# Changing a nanobody at its interface with the protease Prp

The target is the ribosomal processing cysteine protease Prp from Tissierella, or possibly one domain of it: MIKIKLFSDSLGNIKSYDIKGHANFAPFGEDIVCAAISVLSQTTLMGLVEVLQLQRNEIFYKIDEDTGYLNVELKNVKNERVLEKTQILLQTFKLGIESIRENYPGNVKIEYRRCDR

The starting binder is a 124-residue nanobody: QVQLQESGGGLVQAGGSLRLSCAASGRTFRIVYMGWFRQAPGKEREFVATVRWKKDSTVYADFVKGRFTLSRDNAKNMVYLQMNSLKPEDTAVYYCGAEVVLLDGTFYSIYIYWGQGTQVTVSS

Modelled complex:
Amino acid sequence: MIKIKLFSDSLGNIKSYDIKGHANFAPFGEDIVCAAISVLSQTTLMGLVEVLQLQRNEIFYKIDEDTGYLNVELKNVKNERVLEKTQILLQTFKLGIESIRENYPGNVKIEYRRCDR
Amino acid sequence: QVQLQESGGGLVQAGGSLRLSCAASGRTFRIVYMGWFRQAPGKEREFVATVRWKKDSTVYADFVKGRFTLSRDNAKNMVYLQMNSLKPEDTAVYYCGAEVVLLDGTFYSIYIYWGQGTQVTVSS
Repeated sequence: MIKIKLFSDSLGNIKSYDIKGHANFAPFGEDIVCAAISVLSQTTLMGLVEVLQLQRNEIFYKIDEDTGYLNVELKNVKNERVLEKTQILLQTFKLGIESIRENYPGNVKIEYRRCDR
Repeated sequence: QVQLQESGGGLVQAGGSLRLSCAASGRTFRIVYMGWFRQAPGKEREFVATVRWKKDSTVYADFVKGRFTLSRDNAKNMVYLQMNSLKPEDTAVYYCGAEVVLLDGTFYSIYIYWGQGTQVTVSS
């Protein structure tokens, strides 16, 4: 079971995501779901960092390969055009994990949380 | 492995200056972010200054207030932190941190490396 949390503000902007429950080695089939979520989540992070060139103070991330934990948070993104571009990436990520959950509902749980920031 | 080698720490009186240096070496990599963090006893490691390598743009923590200047040597994979007007509250272990992409066939992601730390002590 992979657990994903999405944190959004009152305007619907995704500000943070975290992912827990990567199995290091899972039965056949579960490896596919873990691989799909890992690629989506890592590619979204790389899009924020490498494509959008966020400053280090505009993003926080924590990666723990041993536990399969990933957390990514937008910080201090004051430019509205930059924020809008982050939402293209983050909303696409949301669509991707929701598509996987639809096809593998026993393997993925998504929690939608509100943050005030 | 990517290795970070720090130098330049020491003991200095308030108002004094120190210059920290850090070099990244080892496996084939490309730097994404590189800079300095610090940790005082009993506190969490906190951001001081980093450079976004490709843009050569620098951000500083609010407490720096123009007293520190981060610079880089792109050819040598080095960063320097010039610390002026030092205060006793700047006393901490200063860690060099590099966030890199590995170019040796490793999965495309950001990998984080830390130096061993260098002590900065500012006496009043």

The site spans helical target residues, including Q42, M46, V49, E50 and R56, strand residues such as Y61 and I63, and loop residues Q53 to Q55 and E65. Nanobody numbering is sequential along the chain. All structures and binding effects here are computed, and none has been tested experimentally. Each mutant is compared with the parent sequence, meaning the best design so far.

## 1. Should I expect Y108->R to boost binding?

No, expect little change. In the binder's CDR3, tyrosine packs on target M46, whereas arginine lies against I63 and forms a salt bridge with E65. Other CDR3 residues gain packing, but binder R30 loses its salt bridge to target E50, Y33 leaves target Y61, and R52 loses its hydrogen bond to target Q53. Gains and losses may cancel, and the parent sequence stays.

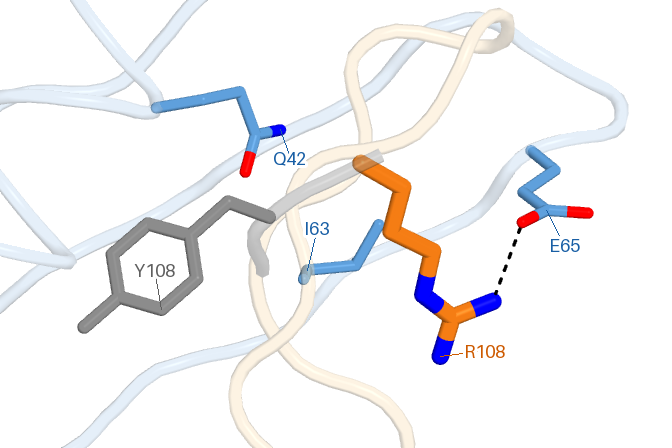
Y108->R near target Q42, I63 and E65, with the old binder laid onto the new pose, the old side chain gray, the new one orange and target residues blue. Dashes in these pictures mark polar contacts in a single prediction; the discussion ignores those that don't recur across predictions.

## 2. Does Y33->W improve binding to the target?

No, it is predicted to make binding much worse. This CDR1 tyrosine nestles among target V49, Q55, R56 and Y61 and hydrogen-bonds to the L54 backbone. The tryptophan mutant cannot be placed reliably, perhaps because its double ring is too bulky for the space. Tyrosine stays.

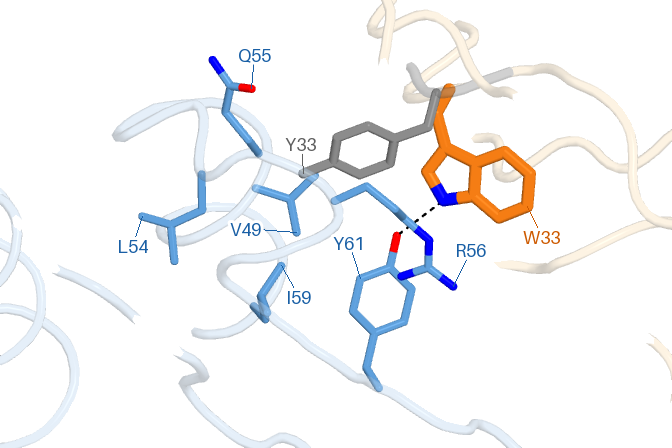
Y33->W with target V49, L54, Q55, R56, I59 and Y61.

## 3. Is Y111->T a gain-of-affinity substitution?

No, it reduces predicted affinity. The CDR3 tyrosine only grazes target E65, yet threonine leaves the binding pose uncertain. So faint a contact does not explain the decline, and the change is dropped.

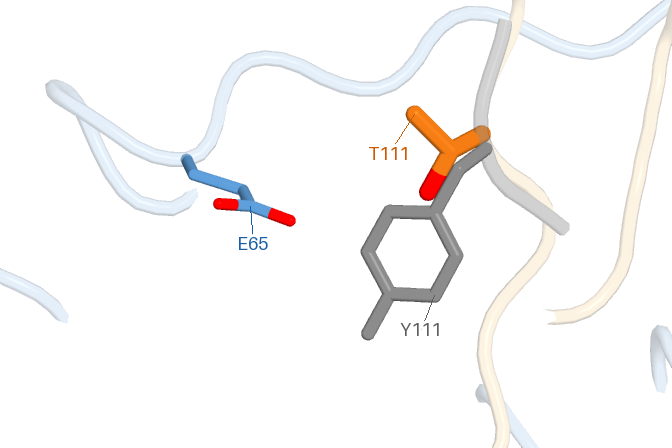
Y111->T beside target E65.

## 4. Is V32->Y a downgrade or an upgrade from the parent sequence?

It is a large predicted downgrade. The compact CDR1 valine rests against target V49, a hydrophobic match on the helix. Tyrosine gives no dependable model of the complex, plausibly because its ring needs more room than this spot offers. Valine is retained.

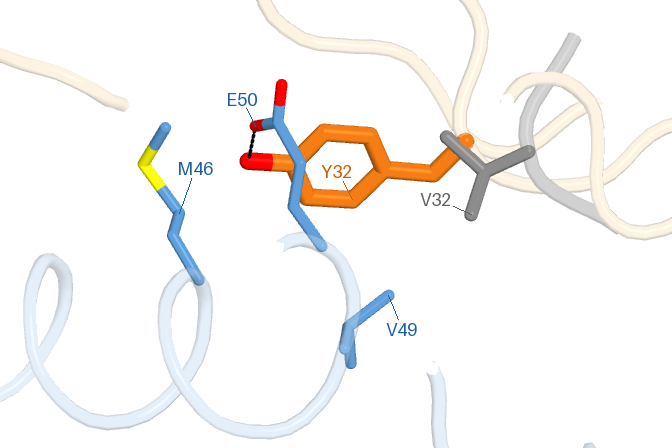
V32->Y with target M46, V49 and E50.

## 5. What binding outcome is expected for Y111->R?

Binding is likely improved relative to the parent sequence. Where tyrosine merely brushes target E65, arginine packs against it and forms a salt bridge. Binder F107 gains packing on target S38 and V39, and S109 on Q42, although binder R52 loses its hydrogen bond to Q53. Given the threonine result, a long, positive side chain seems to suit this acidic neighbor. R111 is carried forward.

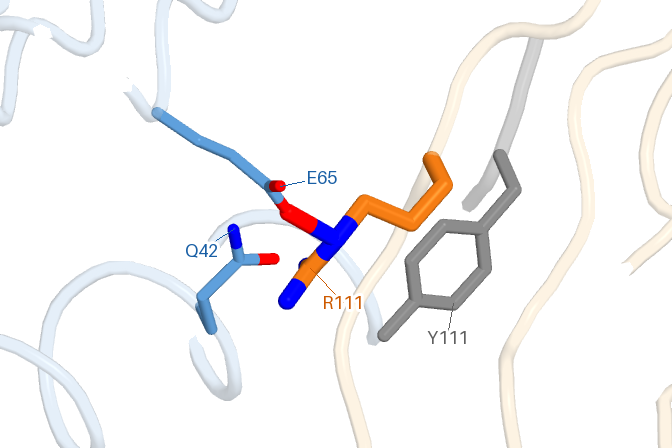
Y111->R with target Q42 and E65.

## 6. Does V101->I weaken or strengthen binding to the target?

Neither: predicted binding is steady. The slightly larger CDR3 side chain keeps valine's contact with target M46 and also reaches E50. Binder R52 gains a salt bridge to target E50 and a hydrogen bond to Q53, which binder K54 now touches too. These additions bring no clear benefit, so valine stays.

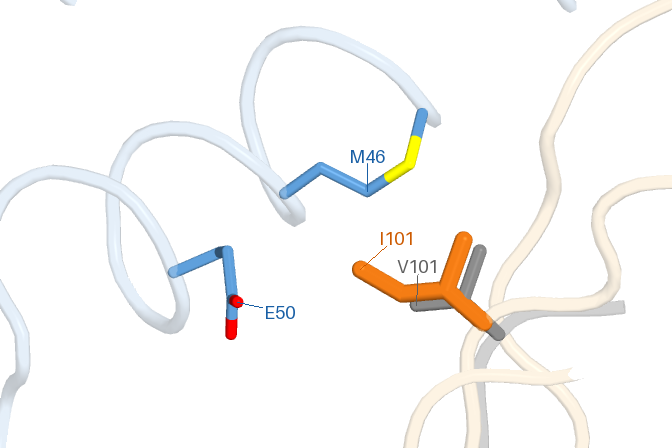
V101->I with target M46 and E50.

## 7. Should I expect Y33->F to boost binding?

No, expect about the same binding. Without the hydroxyl, this CDR1 ring still packs on target Q55 and R56 but loses V49 and the hydrogen bond to the L54 backbone. Binder V59 also slips off target N57. Together with the tryptophan result, this suggests that ring size matters more than the hydrogen bond. The parent sequence keeps tyrosine.

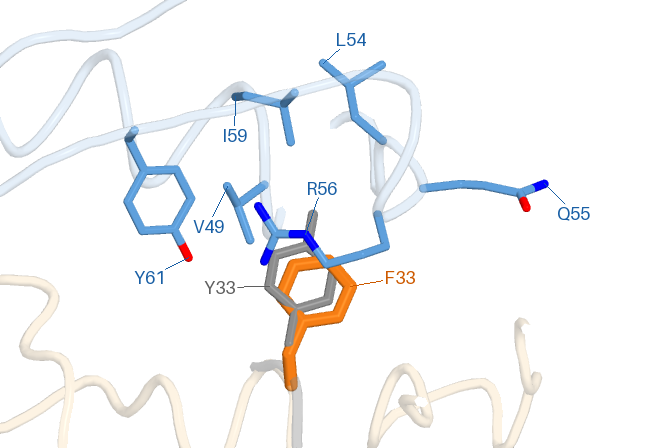
Y33->F with target V49, L54, Q55, R56, I59 and Y61.

## 8. Does Y108->R improve binding now that R111 is present?

No, the prediction is roughly neutral. This time arginine lies on target M46 as tyrosine does, presumably through the nonpolar part of its side chain, and makes no bridge to E65. Binder I112 gains contact with target I63, but the change is not adopted.

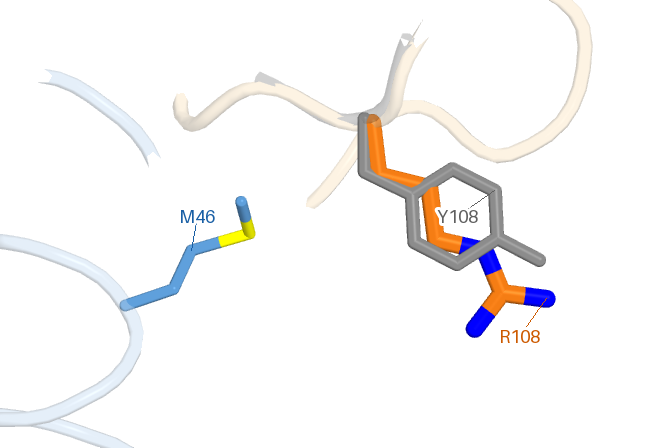
Y108->R beside target M46.

## 9. Is T50->V a gain-of-affinity substitution?

No, predicted affinity falls sharply. The binder's CDR2 threonine makes only glancing contact with target R56, and valine, though nearly the same shape, yields no trustworthy pose. The contact alone cannot account for this, though the hydroxyl may help organize the binder's own surface. Threonine stays.

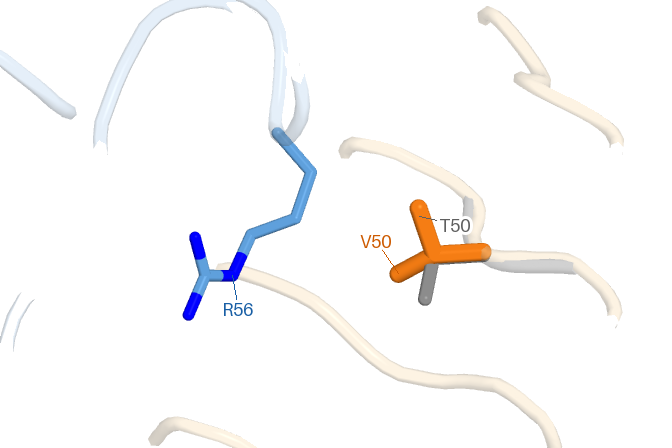
T50->V near target R56, with the mutant laid onto the earlier design's pose.

## 10. Is E99->D a downgrade or an upgrade from the parent sequence?

It is a predicted upgrade. Both CDR3 acids form a salt bridge with target R56, and both hydrogen-bond to and pack on Y61. Aspartate, one carbon shorter, gives up only the packing on R56. It may hold the same polar contacts with less crowding or less flexibility to lose. D99 joins R111 in the parent sequence.

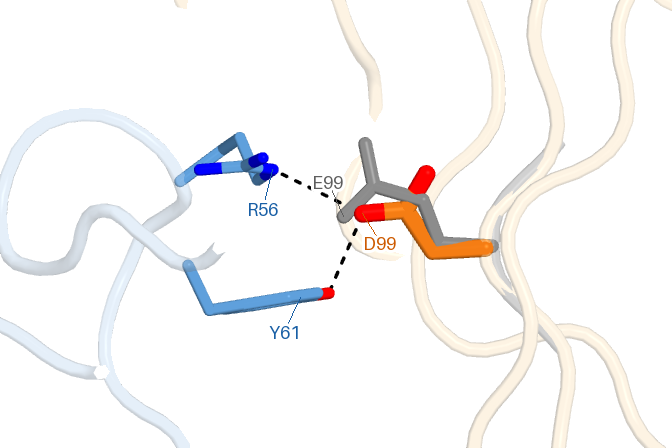
E99->D with target R56 and Y61.

## 11. What binding outcome is expected for Y108->R alongside D99 and R111?

Binding is likely comparable to that of the parent sequence. Arginine again takes over tyrosine's packing on target M46, while neighboring binder F107 loses touch with target S38 and Q42. Position 108 appears to accept either large side chain, and tyrosine remains.

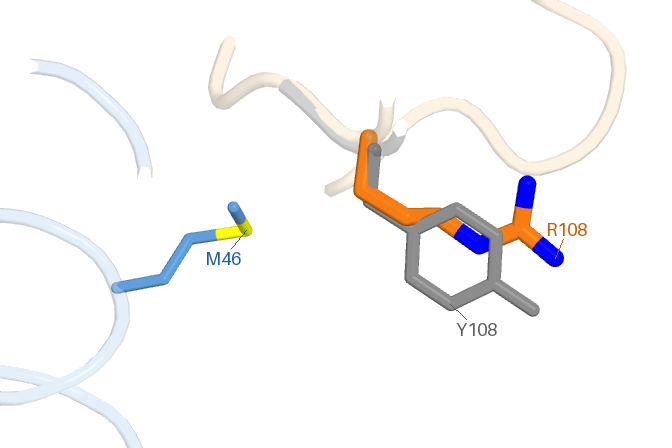
Y108->R next to target M46.

## 12. Does I112->E weaken or strengthen binding to the target?

It weakens predicted binding. The CDR3 isoleucine packs on target Y61, and glutamate trades that for a salt bridge with R56. Binder Y33 gains packing on target L54, but binder I110 loses target I63. Since binder D99 already pairs with R56, another acid may add too little to repay the lost hydrophobic contact. Isoleucine stays.

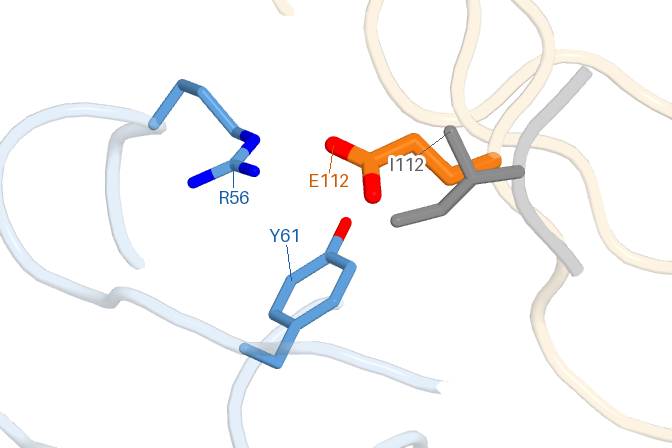
I112->E with target R56 and Y61.

## 13. Should I expect D99->F to boost binding?

No, expect a steep decline. Phenylalanine can reproduce neither aspartate's salt bridge to target R56 nor its hydrogen bond to Y61, and no convincing pose emerges. A bulky, nonpolar ring probably suits these polar partners poorly, so aspartate is kept.

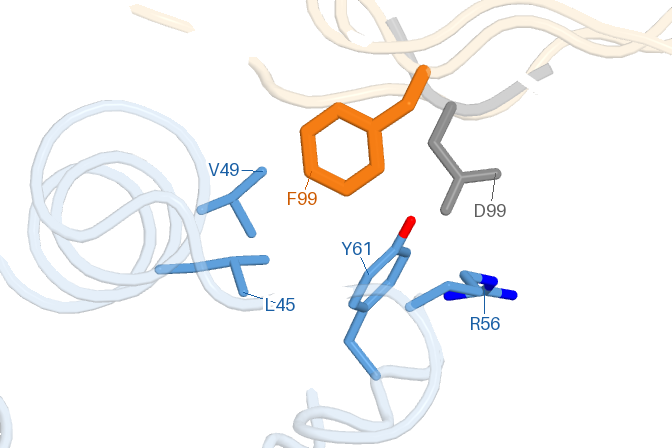
D99->F with target L45, V49, R56 and Y61.

## 14. Does R52->H improve binding to the target?

Yes, it is predicted to. In CDR2, histidine hydrogen-bonds to the backbone of target V49 and packs on Q53, just as arginine does in the parent sequence. The contacts therefore do not explain the gain, although a shorter, stiffer donor might be cheaper to hold in place. H52 is carried forward with D99 and R111.

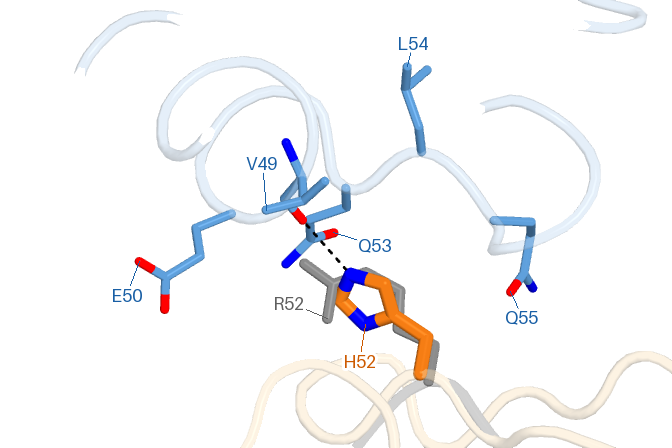
R52->H with target V49, E50, Q53, L54 and Q55.

## 15. Is F107->Y a gain-of-affinity substitution?

No, predicted affinity is essentially unchanged. Either CDR3 ring packs on target S38 and V39, and the added hydroxyl finds no hydrogen-bond partner on the target. Binder K55 gains a hydrogen bond to the backbone of target Q53 without evident benefit. Phenylalanine stays.

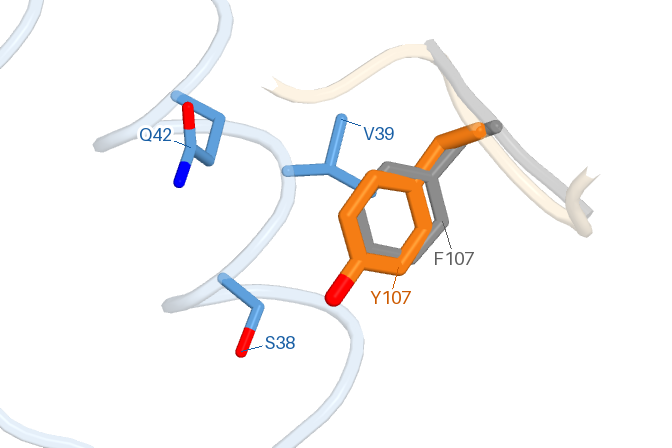
F107->Y with target S38, V39 and Q42.

## 16. Is D99->G a downgrade or an upgrade from the parent sequence?

It is a severe predicted downgrade. Glycine removes the side chain that engages target R56 and Y61, and the complex can no longer be modeled reliably. With both a large and a tiny replacement faring badly, the missing acid is the likeliest common cause. The change is discarded.

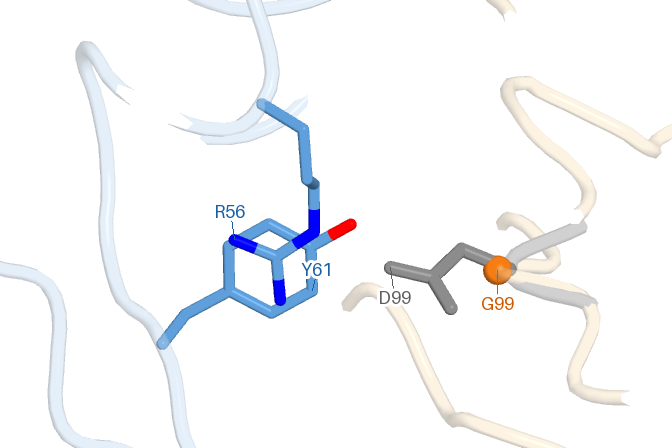
D99->G near target R56 and Y61, with the mutant laid onto the earlier design's pose.

## What does this target want from a binder?

The best design carries R52->H/E99->D/Y111->R. It is predicted to bind far better than the starting nanobody, with a confidently modeled interface.

Its sequence is: QVQLQESGGGLVQAGGSLRLSCAASGRTFRIVYMGWFRQAPGKEREFVATVHWKKDSTVYADFVKGRFTLSRDNAKNMVYLQMNSLKPEDTAVYYCGADVVLLDGTFYSIRIYWGQGTQVTVSS

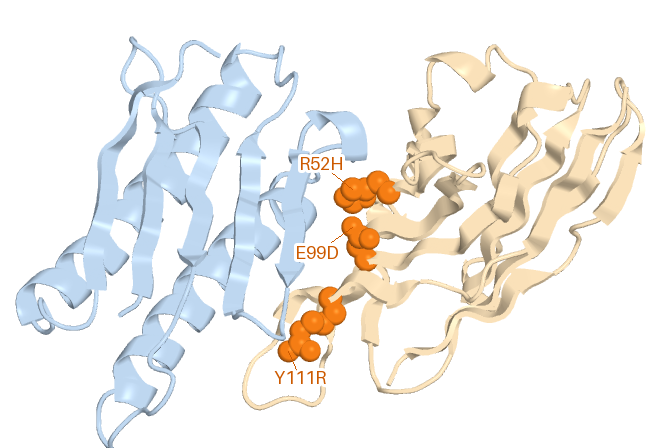
The whole final complex, with the target pale blue, the binder pale orange and side chains that differ from the start as orange spheres.

The predictions favor an acid at binder position 99, preferably aspartate, to engage target R56 and Y61, and arginine at 111 to pair with target E65. At binder position 52 they prefer histidine, which hydrogen-bonds to the target's V49 backbone.

Around these polar contacts, the models favor closely fitted packing: a small hydrophobic residue at binder position 32 against target V49, a single aromatic ring at 33 against Q55 and R56, and isoleucine at 112 on Y61. Binder I110, though never varied, also sits centrally, touching target L45, M46, Y61 and I63. Binder positions 101, 107 and 108 tolerate the alternatives tried.

The predictions argue against much larger side chains at binder positions 32 or 33, removing the acid at 99, threonine at 111, and swapping the binder's T50 for valine. They also disfavor giving up hydrophobic packing at 112 for another salt bridge to target R56.